Mutating a Minibinder Against a Bacteroidota NUDIX Protein

The target was a NUDIX domain-containing protein from Bacteroidota, possibly just one domain of it: MKYIDCVGLIVVENRELMLAFSKNKNAWYLPGGKVDAGETPLQAMQREIREELNMDLPADSLHWYYHITAPAFGENNVEMRQNCFLHQLRQTPQPSAEIGAVRFFSLETYRKEQHQVRGVLLAFEKLQQDGLVD

The starting design was a minibinder of 66 residues: QSEEELIERIRETLREMRSVLERMEAARKSGASEERMDNLAYQYKILAIRLQGLFRRLARARRRNQ

Co-folded model of the target and the binder:
């Protein structure tokens, strides 16, 4: 069993979860990505958000929230292990690179999308348990 | 989602909330910026929402066990 260490950003506004559309994967994901060699998860979170959404997030605005374990999408014998960080937006995200859009979702509206990523569904479940989304 | 699991999650949440309050006090004494204090306050707010939800779930679980 191989694993991939990842990070993901949790932004909740008006009881909805912010997701980013990956043009390459044709699906809505938590903003984030893989942790590079030599990085901490926090450093990876900052780097990914600068690359994808053109935001500089101070370390003290990122609060570890939850760890998601799920099979990596489209991979055999690969497990995604994702550290998720809570953040309150103080800037408007500016999608770039492989990100085509940013949108806030309820679980109901997310389920209407063509694809539901397992890690996102688990994030919704945790947020529901915590009373942060419906 | 047993009663005992809910109680343990409540205890953990209270410990986290105490930790945030301690960090807020230390930050205030060191002259932390308004932004730093706001970030800590946000963290506390999220924990408080979680705690409310856990208490509601505990009350529901206790009614089912009667």
């Amino acid at each position: 069993m191989k694993y991939i260490d990842c990070v993901g950003l949790i932004v909740v506004e008006n009881r909805e979860l912010m997701l980013a559309f990956s043009k390459n994967k044709n699906a809505w994901y938590l903003p984030g990505g893989k942790v590079d060699a030599g990085e901490t998860p926090l450093q990876a979170m900052q780097r990914e958000i600068r690359e994808e959404l053109n935001m500089d997030l101070p370390a003290d605005s990122l609060h570890w929230y939850y760890h998601i374990t799920a099979p990596a999408f489209g991979e055999n014998n690969v497990e995604m292990r994702q550290n998720c960080f809570l953040h309150q937006l103080r800037q408007t995200p500016q999608p770039s690179a492989e990100i085509g859009a940013v949108r806030f979702f309820s679980l109901e509206t997310y389920r209407k999308e063509q694809h539901q990523v397992r890690g996102v569904l688990l994030a919704f479940e945790k947020l529901q348990q915590d009373g942060l989304v419906d | 989602q047993s009663e005992e699991e809910l109680i343990e999650r409540i205890r953990e949440t209270l410990r986290e909330m105490r930790s945030v309050l301690e960090r807020m006090e230390a930050a205030r004494k060191s002259g932390a910026s308004e932004e730093r204090m706001d970030n800590l306050a946000y963290q506390y707010k999220i924990l408080a929402i979680r705690l409310q939800g856990l208490f509601r779930r505990l009350a529901r679980a206790r009614r089912r066990n009667q």

The site on the target included Asp60 and Ser61 on one helix, Lys126, Gln129 and Asp130 on another, the strand residues His63 and Leu86, and the loop residues His87, Gln88, Arg90, Gly131 and Leu132. The binder faced it mainly with its second helix. Every structure and every effect on binding here was a computer's judgment, and none was measured. Each variant was built on, and compared with, the best design so far, which I'll call the parent sequence.

We began with two binder mutations, Arg36 to Lys and Gln43 to Glu. Arg36 had rested against the target's Asp60, while Gln43 lay against its His63 and hydrogen-bonded to it. The variant was predicted to underperform the parent sequence and was dropped. It had no reliable modelled pose, so neither mutation could be singled out.

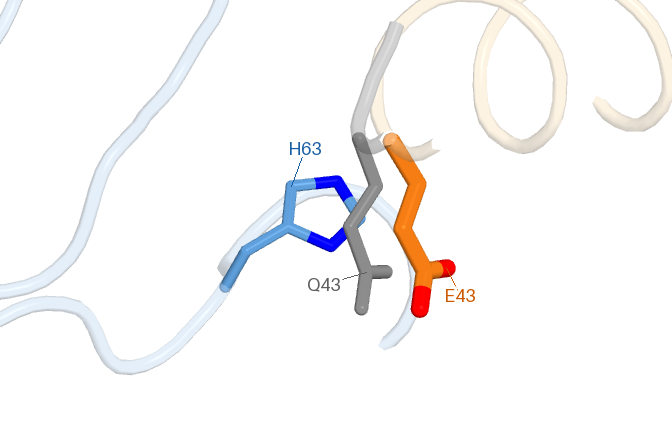
Gln43 to Glu beside the target's His63, with the old side chain in gray, the new one in orange and target residues in blue. The close-ups each come from a single predicted structure, whose polar contacts are dashed; the discussion ignores those that don't recur across predictions.

Next came Arg9 to Gln with Ile46 to Val. Arg9, on the binder's first helix, had formed a salt bridge with the target's Asp130 while sitting near the like charge of Lys126. Ile46, on the second helix, had touched the target's Leu86 and Leu132. With these mutations, the binder was predicted to hold the target more firmly, and this became the parent sequence. Gln9 made no lasting contact, and Val46 kept both leucines. Relief of charge repulsion or a better fit for the smaller side chain could have been responsible.

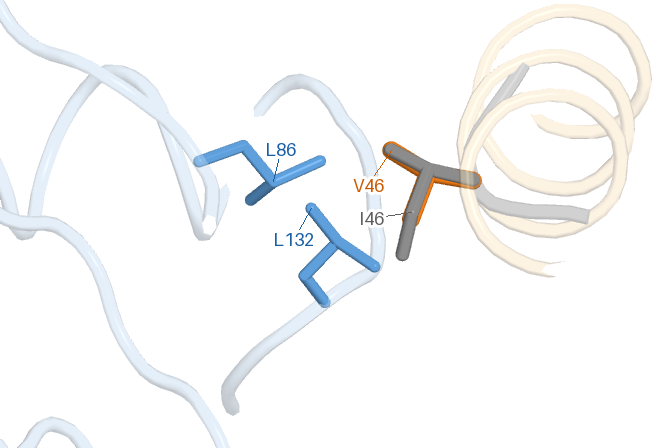
Ile46 to Val, with the target's Leu86 and Leu132.

Then Gln43, the binder's partner for His63, went to Tyr. The complex was expected to form more readily, and Tyr43 was carried forward. The hydrogen bond disappeared, but the ring lay against both His63 and Leu86 of the target. Covering that wider, partly hydrophobic surface was probably worth more than the polar bond.

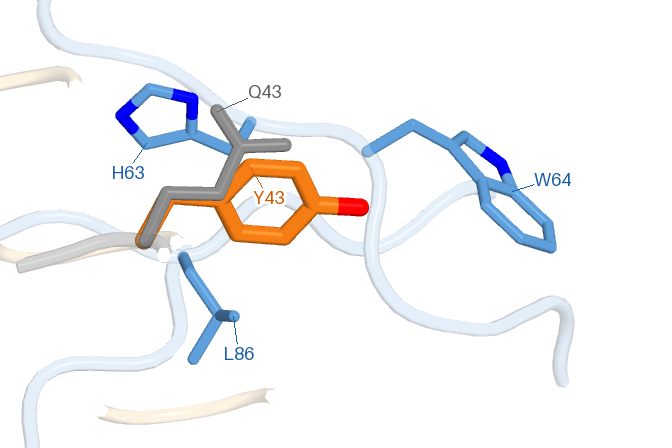
Gln43 to Tyr, with the target's His63, Trp64 and Leu86.

Binder Arg50 to Pro replaced a residue that lay against the target's Asp130 and formed a salt bridge with it, close to Lys126. In the prediction this hurt binding badly, and it was discarded. No trustworthy pose emerged. Proline cannot make that salt bridge, and it may also have distorted the helix.

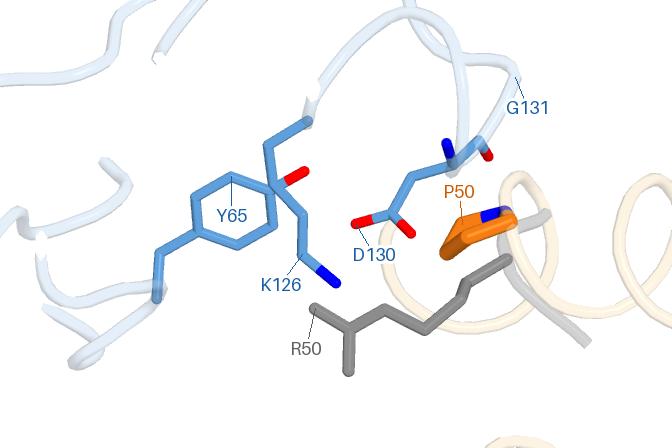
Arg50 to Pro, overlaid on the parent sequence's pose, with the target's Tyr65, Lys126, Asp130 and Gly131.

We moved to binder Tyr42 to Ala, where the ring had leaned on the target's His87 and Gln88. Computed engagement fell sharply, so Tyr42 stayed. The variant could not be placed with confidence. Alanine suits helices, so the likelier problem was losing a broad surface against that loop.

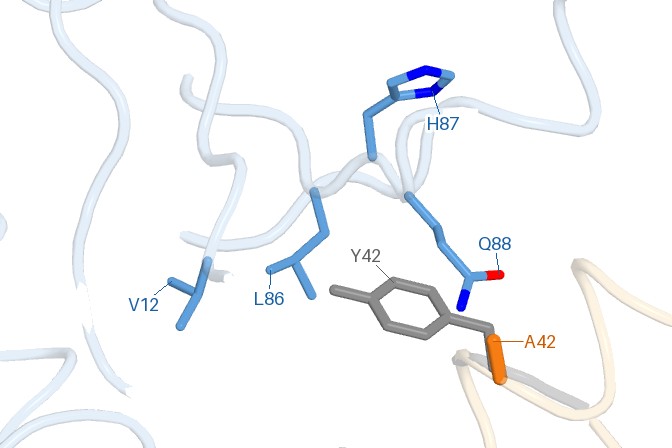
Tyr42 to Ala, overlaid on the parent sequence's pose, with the target's Val12, Leu86, His87 and Gln88.

Farther along the binder helix, Arg57, which only grazed the target's Gln129, went to His. This variant roughly matched the parent sequence in predicted binding and was not adopted. His57 hydrogen-bonded to the backbone of Gln129, but a bond at the rim, where water competes for it, may be worth little.

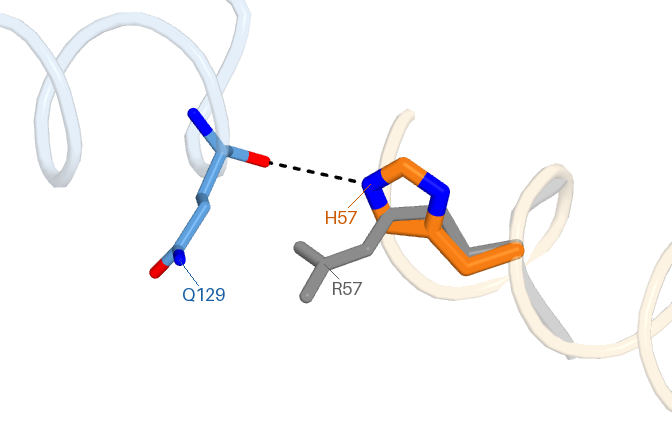
Arg57 to His, with the target's Gln129.

Binder Arg50 to Asn returned to the salt bridge with the target's Asp130. The modelled binder held the target far less firmly, and Arg50 stayed. Again the pose was uncertain. Asparagine is short and neutral, and although it too is a modest helix former, the result suggested that proline's trouble had included losing arginine's reach and charge.

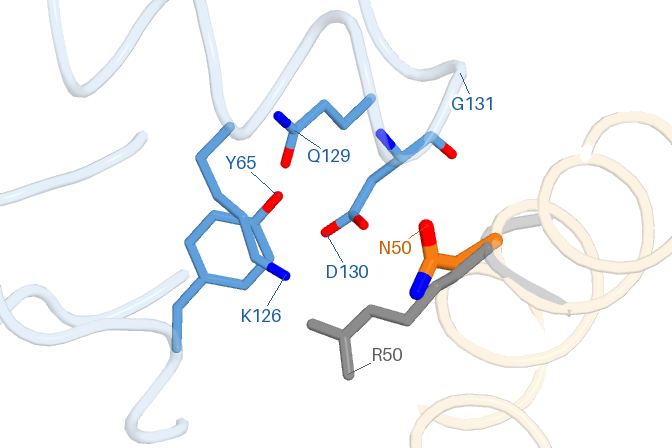
Arg50 to Asn, overlaid on the parent sequence's pose, with the target's Tyr65, Lys126, Gln129, Asp130 and Gly131.

Another variant combined Arg36 to Lys with Tyr43 to Gln. In the parent sequence's model, binder Arg36 touched the target's Asp60 and formed a salt bridge with it, while Tyr43 covered His63 and Leu86. The complex was predicted to form less readily, and both mutations were dropped. Lys36 hardly reached Asp60. Gln43 regained its hydrogen bond to His63 but gave up Leu86, and binder Tyr42 slipped off His87. That agreed with the earlier preference for tyrosine, though Lys36 may have contributed.

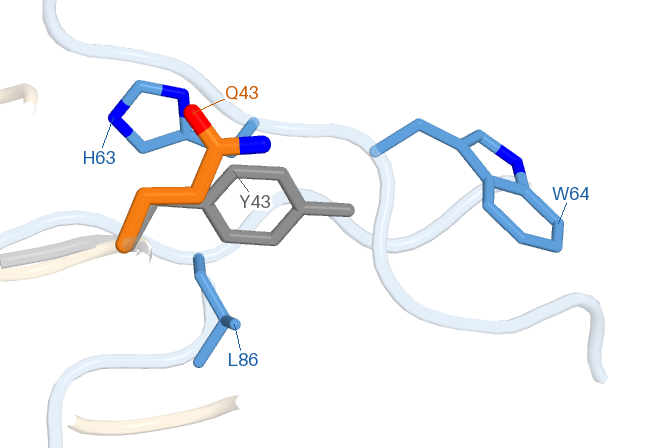
Tyr43 to Gln, with the target's His63, Trp64 and Leu86.

Then came Ile49 to Arg with Arg50 to Lys. Binder Ile49 had nestled against the target's Gly131 and Leu132, next to the bridge from Arg50 to Asp130. The pair appeared to hurt predicted binding severely and was set aside. Arg49 left that nonpolar patch and sat near the target's Arg15, a like charge. Lys50 still touched Asp130 and remained near Lys126, but made no salt bridge. Either change could have been costly.

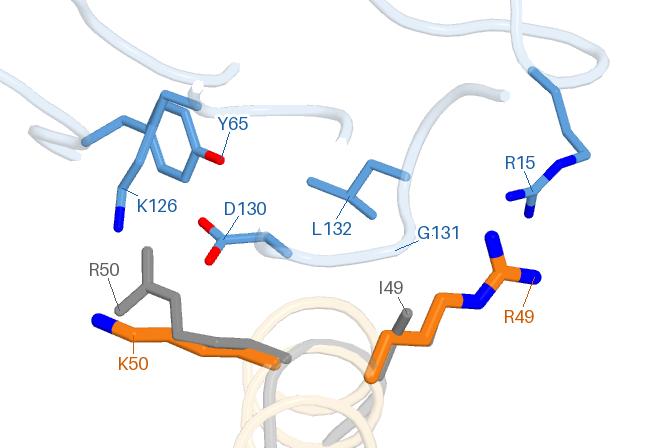
Ile49 to Arg and Arg50 to Lys, with the target's Arg15, Tyr65, Lys126, Asp130, Gly131 and Leu132.

Gly53 to Ala changed a position on the binder's second helix that had no consistent contact with the target. Computed engagement improved greatly, and this variant became the parent sequence. The added methyl group settled against the target's Asp130. It plausibly filled a gap while also steadying the helix, since alanine favors helical structure much more than glycine does.

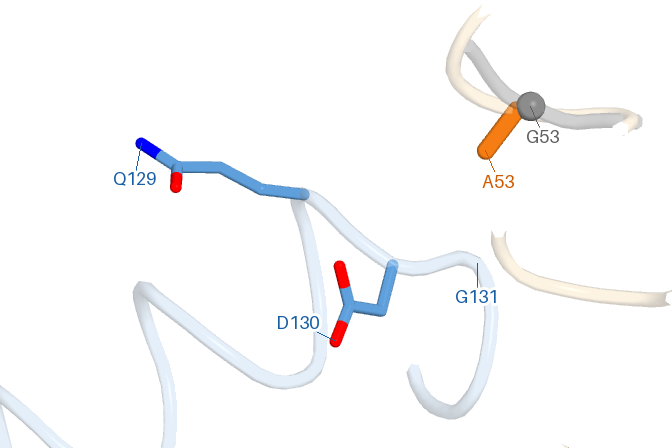
Gly53 to Ala, with the target's Gln129, Asp130 and Gly131.

Asn39 to Ser tested a polar spot. Binder Asn39 had hydrogen-bonded to the target's Asp60 and Arg90, touched Asp60 and Ser61, and made a backbone hydrogen bond with His63. Predicted binding was about level with the parent sequence, which was retained. Ser39 lost Arg90 but bonded to the backbone of Asp60 and to His63. Elsewhere, binder Arg36 picked up Asp60 and Tyr42 lost His87. One small polar network had apparently substituted for another.

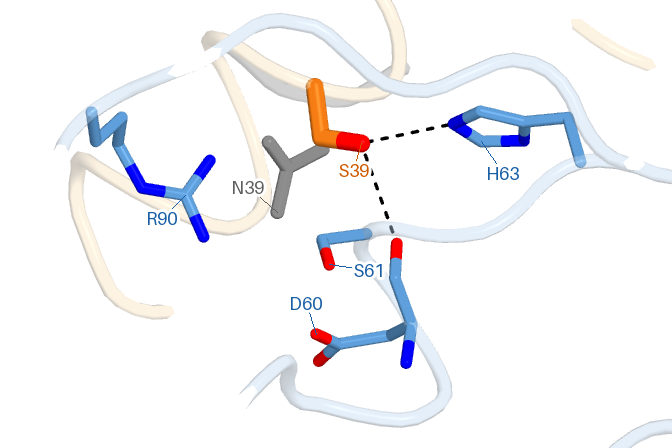
Asn39 to Ser, with the target's Asp60, Ser61, His63 and Arg90.

Asn39 to Trp with Tyr43 to His altered both that network and the binder's ring over His63 and Leu86. This binder was expected to hold the target much less firmly and went no further. Trp39 bonded to the backbone of Asp60 and spread across the target's Ser61, Leu62, His63, Leu86, His87 and Gln88, but lost Arg90. His43 touched only His63. Binder Tyr42 shifted from His87 to Leu86, and Arg36 engaged Asp60. Tryptophan may have crowded the interface, or histidine's failure to cover Leu86 may have mattered. Either way, touching more residues did not ensure a better prediction.

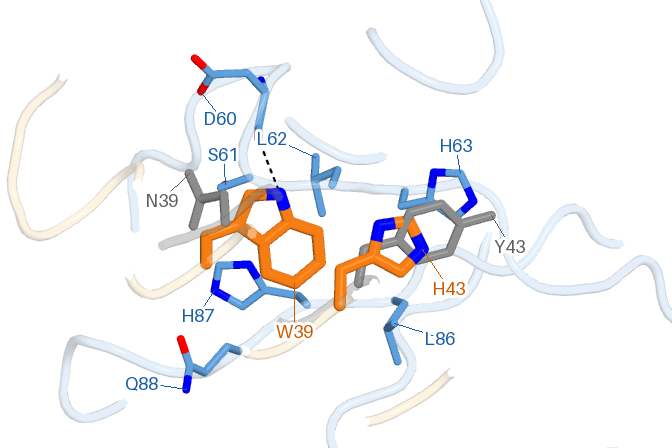
Asn39 to Trp and Tyr43 to His, with the target's Asp60, Ser61, Leu62, His63, Leu86, His87 and Gln88.

Next were Tyr43 to Phe and Ile49 to Thr, at the binder positions facing the target's His63 and Leu86, and its Gly131 and Leu132, respectively. The complex was predicted to form about as readily, so the parent sequence stood. Both new residues kept those partners, and binder Arg50 gained a backbone-to-backbone hydrogen bond with Asp130. Unless the effects cancelled, the tyrosine hydroxyl was dispensable and threonine was an adequate stand-in for isoleucine.

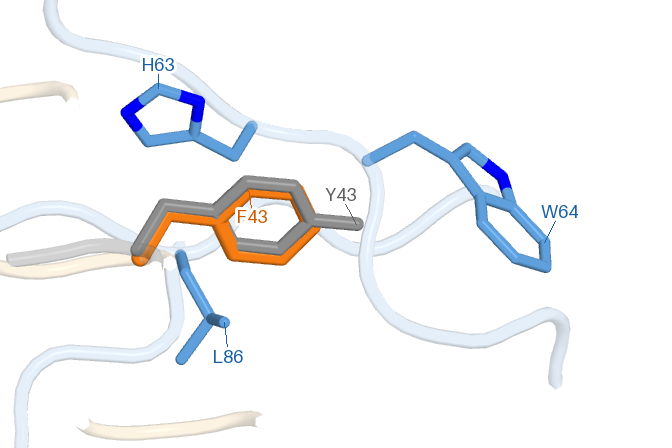
Tyr43 to Phe, with the target's His63, Trp64 and Leu86.

Tyr42 to Ser came with Arg57 to Lys. Binder Tyr42 had lain along the target's His87 and Gln88, and Arg57 now rested on Gln129. By the calculation, this hurt binding a great deal, and neither was kept. There was no dependable pose to inspect. I suspected the missing ring, because alanine at 42 had also fared badly while 57 had tolerated histidine, but this variant could not separate the two.

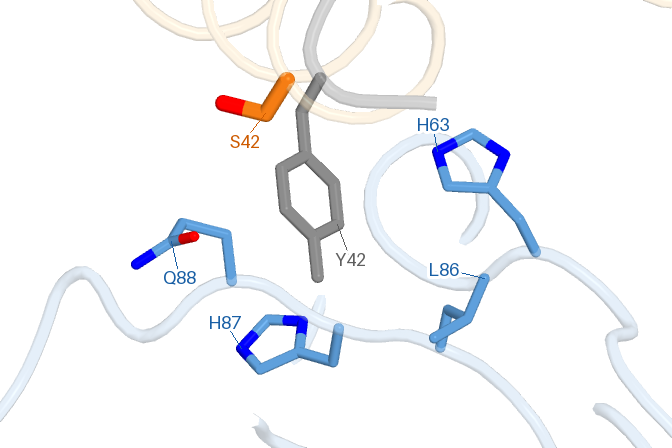
Tyr42 to Ser, with the target's His63, Leu86, His87 and Gln88.

Binder Tyr43 to Asn, made alone, again changed the residue covering the target's His63 and Leu86. Modelled engagement was reduced, and Tyr43 stayed. Asn43 reached only His63, while binder Tyr42 moved from His87 to Leu86. This supported the inference that position 43 needed a ring large enough to span His63 and Leu86.

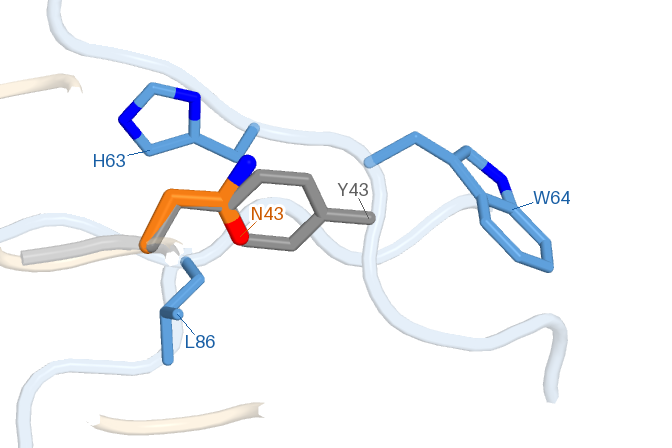
Tyr43 to Asn, with the target's His63, Trp64 and Leu86.

Binder Ile49 to Val shortened the side chain against the target's Gly131 and Leu132. The variant was predicted to bind about as well as the parent sequence and did not replace it. Val49 kept both contacts, and binder Arg36 gained one with Asp60. As with threonine, a smaller branched residue seemed sufficient.

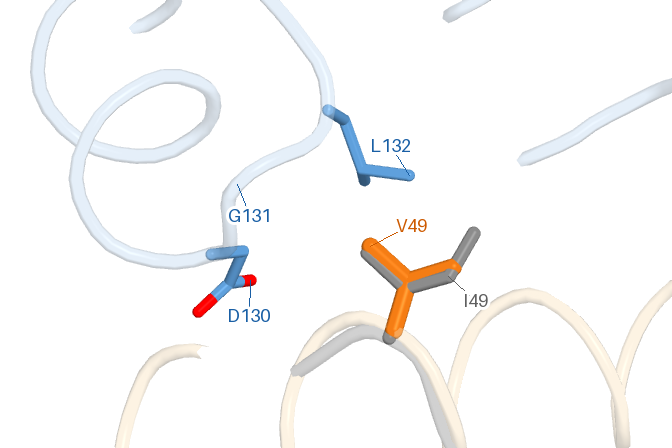
Ile49 to Val, with the target's Asp130, Gly131 and Leu132.

The best design overall carried Arg9 to Gln, Gln43 to Tyr, Ile46 to Val and Gly53 to Ala. It was predicted to bind far better than the starting design, with a confidently modelled interface, and its sequence was: QSEEELIEQIRETLREMRSVLERMEAARKSGASEERMDNLAYYYKVLAIRLQALFRRLARARRRNQ

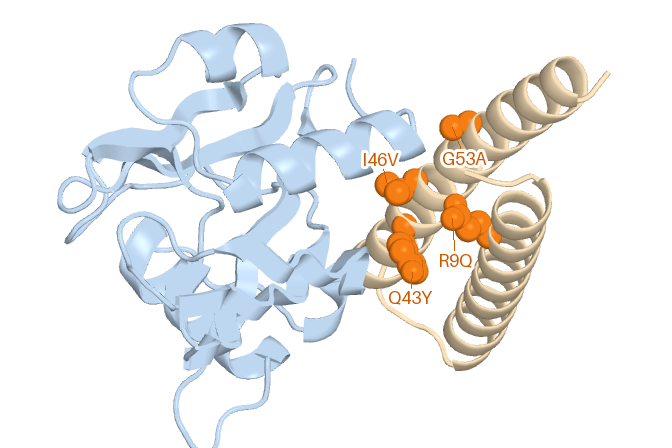
The whole final complex, with the target in pale blue, the binder in pale orange and the side chains that differ from the start as orange spheres.

So what did this target want? The predictions favored an interface carried by the binder's second helix, with Tyr42 against the target's His87 and Gln88, and tyrosine or probably phenylalanine at 43 across His63 and Leu86. They favored compact branched residues at 46 and 49, around Leu132, although Val46 was only tested together with Gln9. Against the target's Asp130, they favored Arg50 for its salt bridge and Ala53 for a close fit. Position 39 accepted either asparagine or serine, and 57 at the rim accepted arginine or histidine. They argued against shrinking 42, putting a short polar residue at 43, replacing Arg50 or leaving glycine at 53. Less certainly, since these came only in pairs, they also argued against lysine at 36, bulk at 39 and a positive charge at 49.